Target, bacterial very short patch repair endonuclease: MSRVRSADTVPEIAFRRALWAIGLRYRVRARLPGTPDLAFPKLRLTIFVDGCFWHACPRHYGEPKSNVGFWRTKIAANRERDRRVNRELRKLGWRVVRIWEHELRENLPGAVARIRQLLTRAAAT

Starting binder, a 67-residue minibinder: MSQLEHMLYYVEKAAATPPGSRRFREYAEEYFRYARADPDGLSDADERRLEKDPQVNAFIRAVMRMR

Computed backbone of the complex, before any changes:
Amino acid sequence: MSRVRSADTVPEIAFRRALWAIGLRYRVRARLPGTPDLAFPKLRLTIFVDGCFWHACPRHYGEPKSNVGFWRTKIAANRERDRRVNRELRKLGWRVVRIWEHELRENLPGAVARIRQLLTRAAAT
Amino acid sequence: MSQLEHMLYYVEKAAATPPGSRRFREYAEEYFRYARADPDGLSDADERRLEKDPQVNAFIRAVMRMR
């Protein structure tokens, strides 16, 4: 079990623990395009937990005050990579869910319920 | 050392200095020099590792506070 530093709680760890506690059995480090944070292979669902800065969350992203050119290029490249990865996974028959870190921080039960609902619907088809 | 290893090295060096100090700024400049050196040199896995690393994120927050 990895340790979480008290000042920088990792919402992804809390999310994984909550999913496991209700019986949802994800894999980590699945060998898939984009290196998804979590995968459910039988139901072909991938989950990415995206940092609000690194992926330009509409609510929390603020343009850095220094190295502006570097950051604009980097964020644009990250967004394009996200689009490419989504296309590649979907072409391979995978569903893709992207969740903001802040969503896990602010409403963990809601995020867990969303995944459970998606997995229930996938199992019915 | 690889591009990723250089970037992580300078993050570690910067962490040992007061944020905003001359030495911190010098290490931050090296980080950005290596980050720019090969735009395609980091794999998707390397990118996710950097985004998730607490020390990298602390470094970025400190850099963003500098003037």
């Amino acid at each position: 079990m990895s340790r979480v530093r008290s000042a920088d709680t990792v919402p992804e760890i809390a999310f994984r623990r909550a999913l496991w506690a209700i019986g949802l059995r994800y894999r980590v480090r699945a060998r898939l395009p984009g290196t998804p944070d979590l995968a459910f292979p039988k139901l072909r669902l991938t989950i990415f937990v995206d940092g609000c800065f690194w992926h330009a969350c509409p609510r929390h992203y603020g343009e850095p005050k220094s190295n502006v050119g570097f950051w604009r290029t980097k964020i644009a490249a990250n967004r394009e990579r996200d689009r490419r990865v989504n296309r590649e996974l979907r072409k391979l028959g995978w569903r893709v869910v992207r969740i903001w870190e802040h969503e896990l921080r602010e409403n963990l039960p809601g995020a867990v319920a969303r995944i459970r609902q998606l997995l229930t619907r996938a199992a019915a088809t | 050392m690889s591009q990723l290893e250089h970037m992580l090295y300078y993050v570690e060096k910067a962490a040992a200095t007061p944020p905003g100090s001359r030495r911190f700024r010098e290490y931050a400049e090296e980080y950005f020099r290596y980050a720019r050196a090969d735009p395609d040199g980091l794999s998707d896995a390397d990118e996710r590792r950097l985004e998730k690393d607490p020390q990298v994120n602390a470094f970025i927050r400190a850099v963003m506070r500098m003037r």

The site combined a charged patch on the target (Glu12, Asp37, Asp50, Lys74, Arg81, Arg84) with an aromatic stretch (Phe53, Trp54, His55, Phe70, Trp71) and a loop running from Gly62 to Asn67. The binder's third helix faced the charges, while its second and fourth lay along the aromatics and the loop. All complexes described here were computer models, so every binding outcome is a prediction rather than a measurement.

Round 1 tried F32V in the second helix, where Phe32 rested against the target's Asn67, Phe70 and Trp71. Predicted binding came out much stronger than for the starting design. Val32 kept Asn67 and Phe70 but gave up Trp71, while the binder's Val63 gained the target's Trp71 and Pro64, and its Met64 shifted from Pro64 to Gly62. The smaller side chain may have let the fourth helix settle closer. This became the current lead.

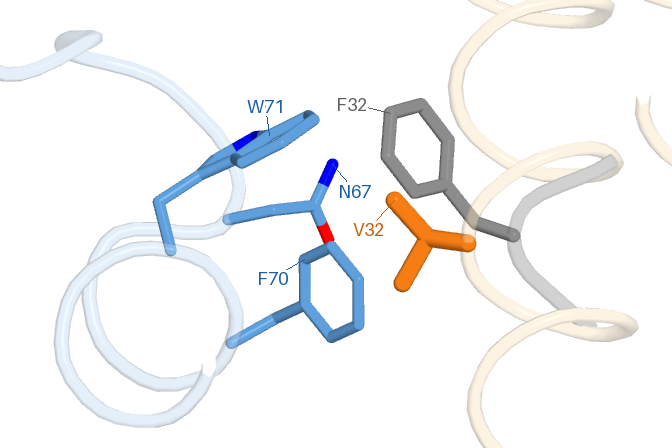
F32V beside target Asn67, Phe70 and Trp71, with the old side chain gray, the new one orange and the target's residues blue. Here and below, any dashes link polar atoms that lie close in one sampled model; some don't hold up in repeat predictions, and the text doesn't count them.

Round 2 made R25H, at a second-helix arginine with no consistent target contact. The modelled interaction lost strength against the current lead. The histidine made no lasting contact either, so the contacts did not explain the loss.

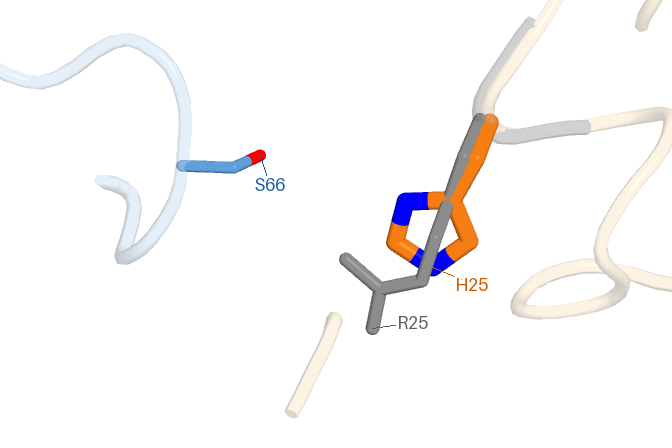
R25H, shown with target Ser66.

Round 3 tested A35D, replacing an alanine that sat against the target's Phe70. The prediction was that the target would be held more weakly. The binder took a different pose, with Asp35 against target Pro64, Lys65 and Ser66, hydrogen bonding to the latter two. A carboxylate probably suited the aromatic ring poorly, and the new hydrogen bonds apparently did not compensate.

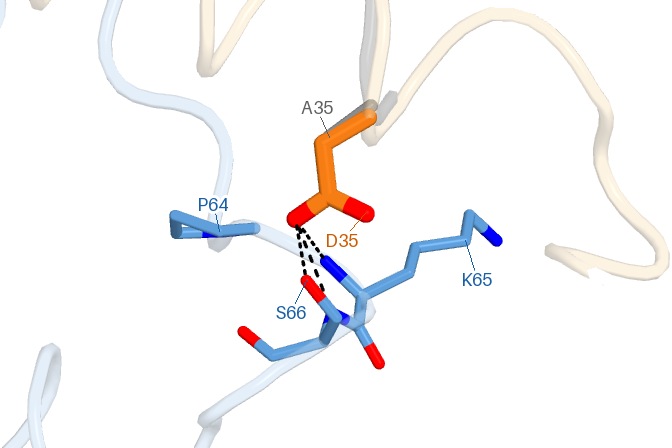
A35D with target Pro64, Lys65 and Ser66, the old binder laid onto the new pose.

Round 4 combined E29D and R36K. Glu29 hydrogen bonded to the target's Asn67, and Arg36 only grazed its Phe70. Together, the substitutions were a predicted improvement for binding. Asp29 kept the hydrogen bond on a shorter side chain, and Lys36 lay more fully against Phe70. Either could have helped, and neither was tested alone. Both joined F32V in the current lead.

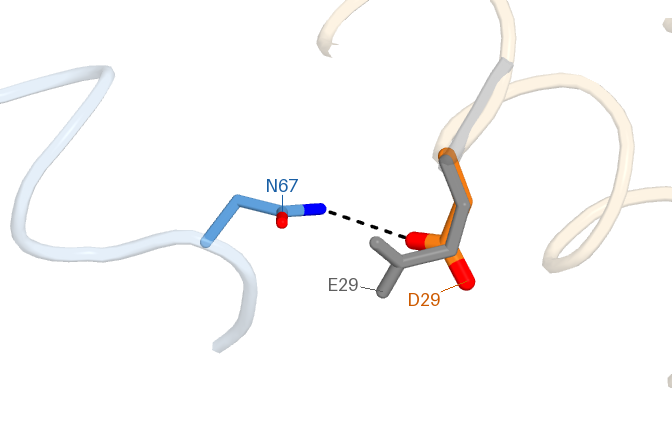
E29D next to target Asn67.

Round 5 took that lysine off the target's Phe70 with K36T. In the model, the substitution appeared neutral. Threonine touched the same ring, suggesting that the contact needed neither length nor positive charge. The lead kept Lys36.

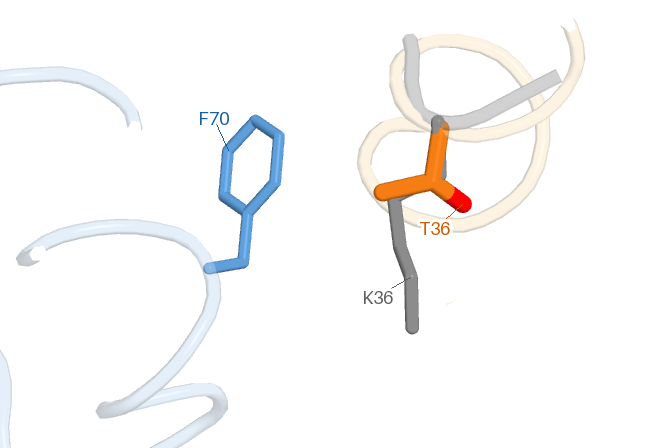
K36T next to target Phe70.

Round 6 paired E51N with M64E. The binder's Glu51 lay against target Trp54 and His55, hydrogen bonded to His55 and formed a salt bridge with Arg81, while its Met64 touched Phe53. Computed binding came out far weaker than for the current lead. The model could not place this variant reliably. Removing a paired charge and putting a new one beside an aromatic ring were both plausible costs, but this round could not separate them.

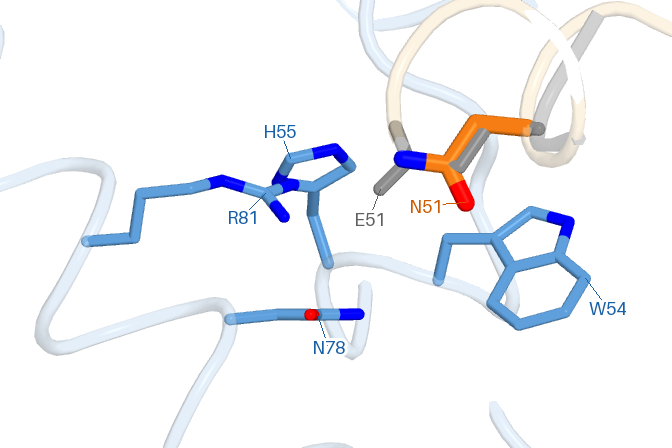
E51N with target Trp54, His55, Asn78 and Arg81, the variant laid onto the earlier design's pose.

Round 7 brought in E47M and V56I. The binder's Glu47 formed salt bridges with target Lys74 and Arg81, and its Val56 rested on Trp54. The predicted interaction lost a great deal of strength. Met47 still touched Lys74 but could form neither bridge, whereas Ile56 stayed on Trp54. The missing charge was the likelier cause, though the isoleucine could have contributed.

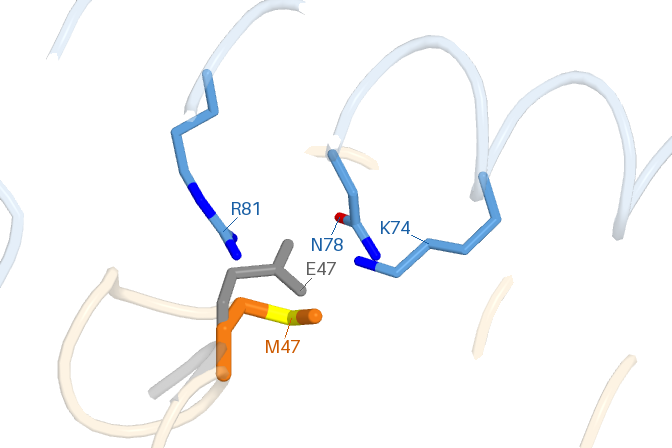
E47M with target Lys74, Asn78 and Arg81.

Round 8 tried K52F. Lys52 bridged the target's Glu12 and Asp37 and hydrogen bonded to the backbone of its Val49. With this substitution, the target was expected to be held far more weakly. Phe52 touched Val49 and Glu101 but offered nothing to pair with the acids. The binder's Glu51 also ended up near the like-charged target Asp50, its Asp44 lost the bridge to Arg84, and its Val56 left Trp54. The lysine had probably helped position the whole helix.

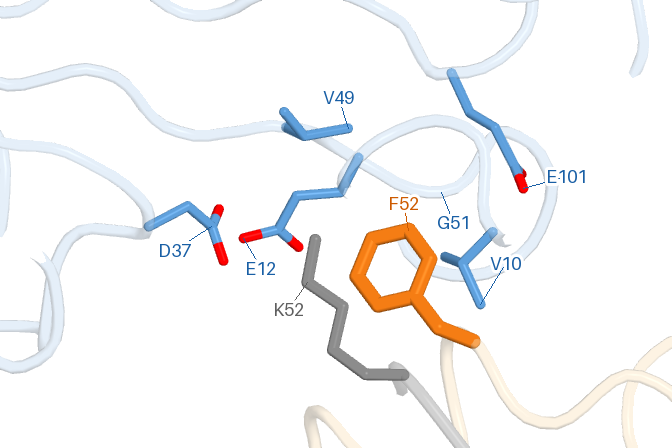
K52F among target Val10, Glu12, Asp37, Val49, Gly51 and Glu101.

Round 9 reversed a charge with K36E, again at the lysine touching the target's Phe70. This was a neutral change for predicted binding. Glu36 still met the ring, presumably through its carbon atoms, so charge seemed to matter little here. The lead was unchanged.

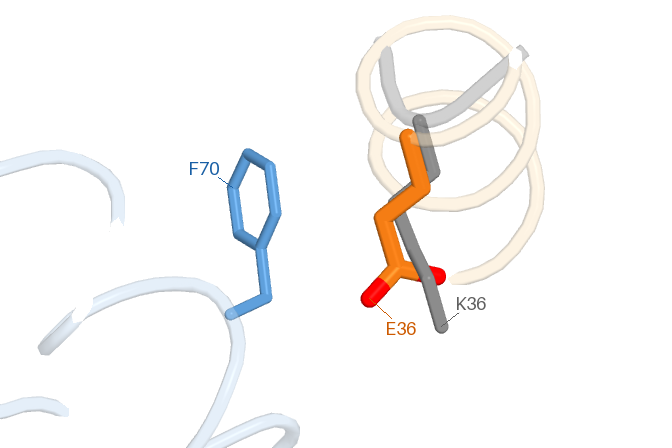
K36E next to target Phe70.

Round 10 used E47D to shorten the glutamate that bridged target Lys74 and Arg81 and lay along the arginine. The substitution appeared neutral in the predictions. Asp47 gave up the close fit against Arg81 but kept both salt bridges, suggesting that charge mattered more than length. Glu47 stayed in the lead.

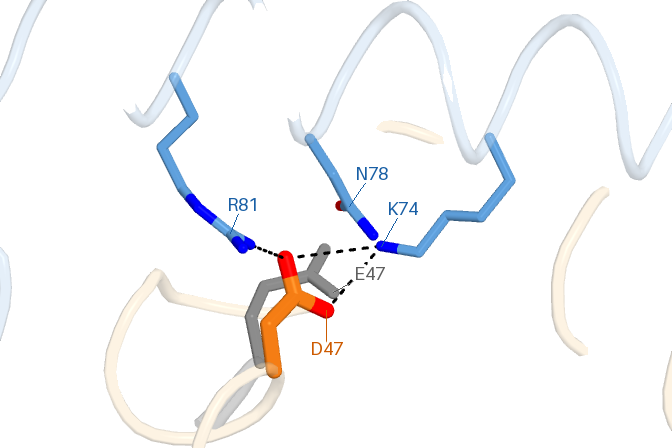
E47D with target Lys74, Asn78 and Arg81.

Round 11 made E51V alone, replacing the glutamate that engaged the target's Trp54, His55 and Arg81. Predicted binding came out much weaker than for the current lead. No dependable binding arrangement emerged. Valine could supply neither the hydrogen bond nor the salt bridge, and the result suggested that losing Glu51 might have been enough to account for round 6.

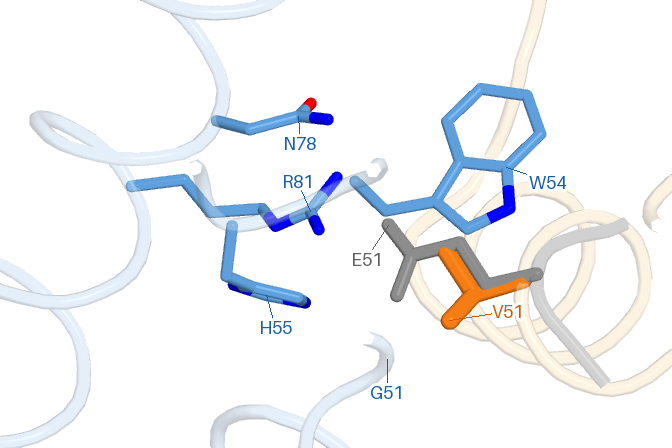
E51V with target Gly51, Trp54, His55, Asn78 and Arg81, the variant laid onto the earlier design's pose.

Round 12 combined R48A and E51A. The binder's Arg48 bridged target Asp37 and Asp50 and hydrogen bonded to the Val49 backbone, although it sat near the like-charged Arg98. Glu51 had the partners just described. The modelled interaction lost much of its strength. The binder moved to another pose, where Ala48 had no stable contact and Ala51 just brushed target Asn67. Two sets of polar contacts had gone at once, so Arg48's share was unclear.

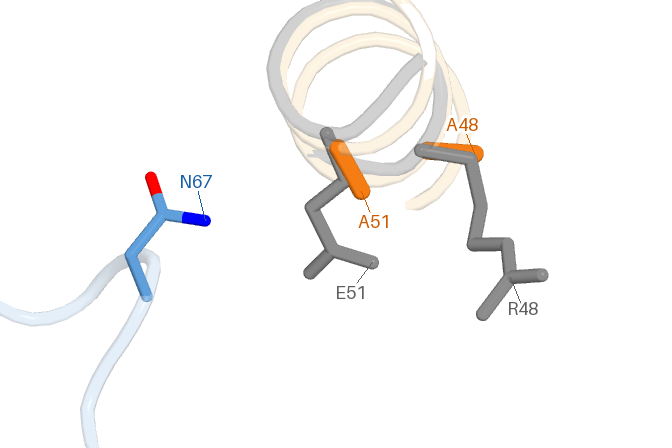
R48A and E51A with target Asn67, the old binder laid onto the new pose.

Round 13 tested V63E in the fourth helix, where Val63 touched the target's Pro64 and Trp71. The target was predicted to be held about equally tightly. Glu63 made a backbone-to-backbone hydrogen bond with target Lys65, while the binder's Phe59, Met64 and Arg65 picked up Trp71, Pro64 and Lys65, respectively. Those neighbors likely made up for the valine. The substitution was not carried forward.

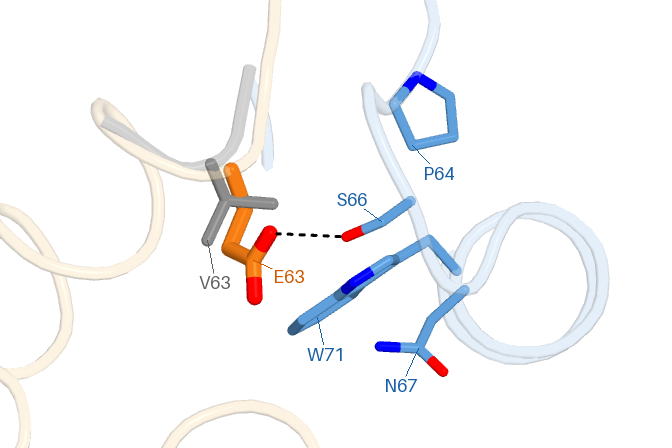
V63E with target Pro64, Ser66, Asn67 and Trp71.

Round 14 made E47A, at the glutamate paired with target Lys74 and Arg81. It was a large setback for computed binding. The model found no convincing placement for the binder. Set beside the methionine and aspartate variants, this pointed to a need for negative charge at position 47.

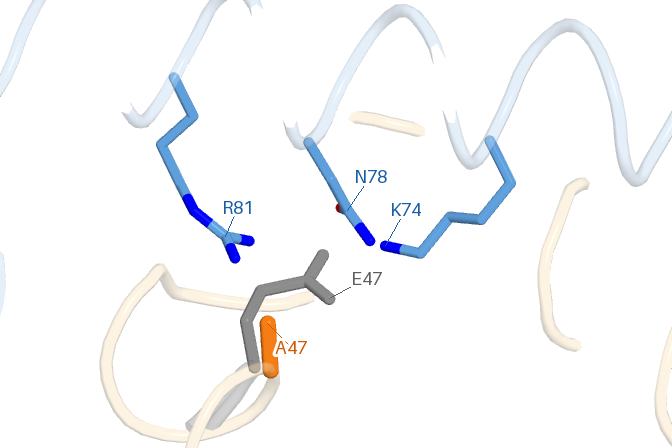
E47A with target Lys74, Asn78 and Arg81, the variant laid onto the earlier design's pose.

Round 15 paired D44A with R48D. The binder's Asp44 touched target Gly34 and bridged Arg84, while Arg48 paired with Asp37 and Asp50. In the model, the pair appeared to compromise binding severely. The pose changed, and neither new residue held a consistent contact. An aspartate facing two target aspartates would likely be repelled, but the lost Arg84 bridge could also have mattered.

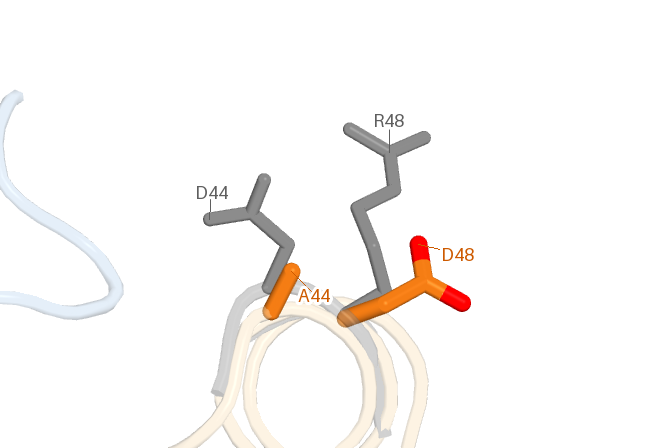
R48D and D44A, the old binder laid onto the new pose, with no target residue close enough to draw.

Round 16 tried M64L, at the methionine resting on the target's Phe53. Predicted binding came out stronger than for the current lead. Leu64 kept Phe53 and added target Glu63 and Pro64, although the binder's Val63 lost Trp71. The branched side chain probably filled the space between ring and loop better. The substitution was kept.

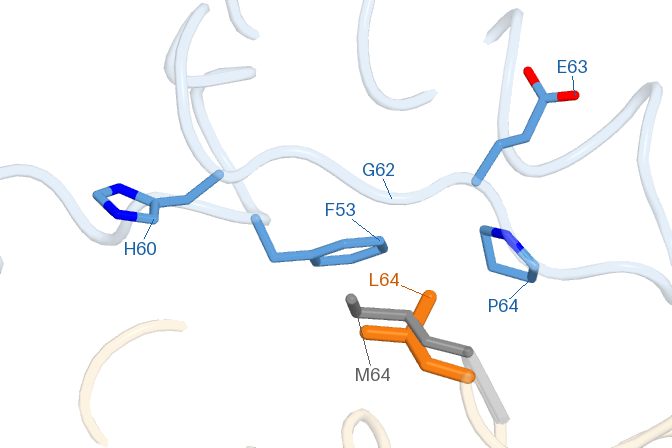
M64L with target Phe53, His60, Gly62, Glu63 and Pro64.

The best design overall carried E29D, F32V, R36K and M64L. It had a confidently modelled interface and was predicted to bind far better than the start.

Final binder: MSQLEHMLYYVEKAAATPPGSRRFREYADEYVRYAKADPDGLSDADERRLEKDPQVNAFIRAVLRMR

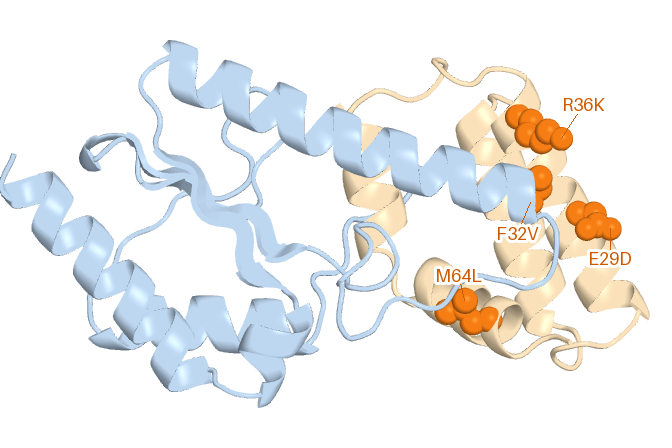
The whole final complex, with the target pale blue, the binder pale orange and the side chains that differ from the start as orange spheres.

For this target, the predictions favored keeping the third helix's matched charges. That meant an acid of either length at binder position 47 for target Lys74 and Arg81, glutamate at 51 for His55 and Arg81, and lysine at 52 for Glu12 and Asp37. The binder's Arg48 and Asp44 also looked worth keeping, though neither was changed alone.

Around the target's aromatics, the predictions favored modest nonpolar side chains: valine over phenylalanine at binder position 32, alanine at 35, and leucine over methionine at 64. The binder's Ile60 sat against Phe53, Trp54 and Trp71 but was never varied. Positions 36 and 63 tolerated the substitutions tried. The models argued against uncharged replacements at 47, 51 and 52, aspartate at 35 and, for reasons the contacts did not reveal, histidine at 25.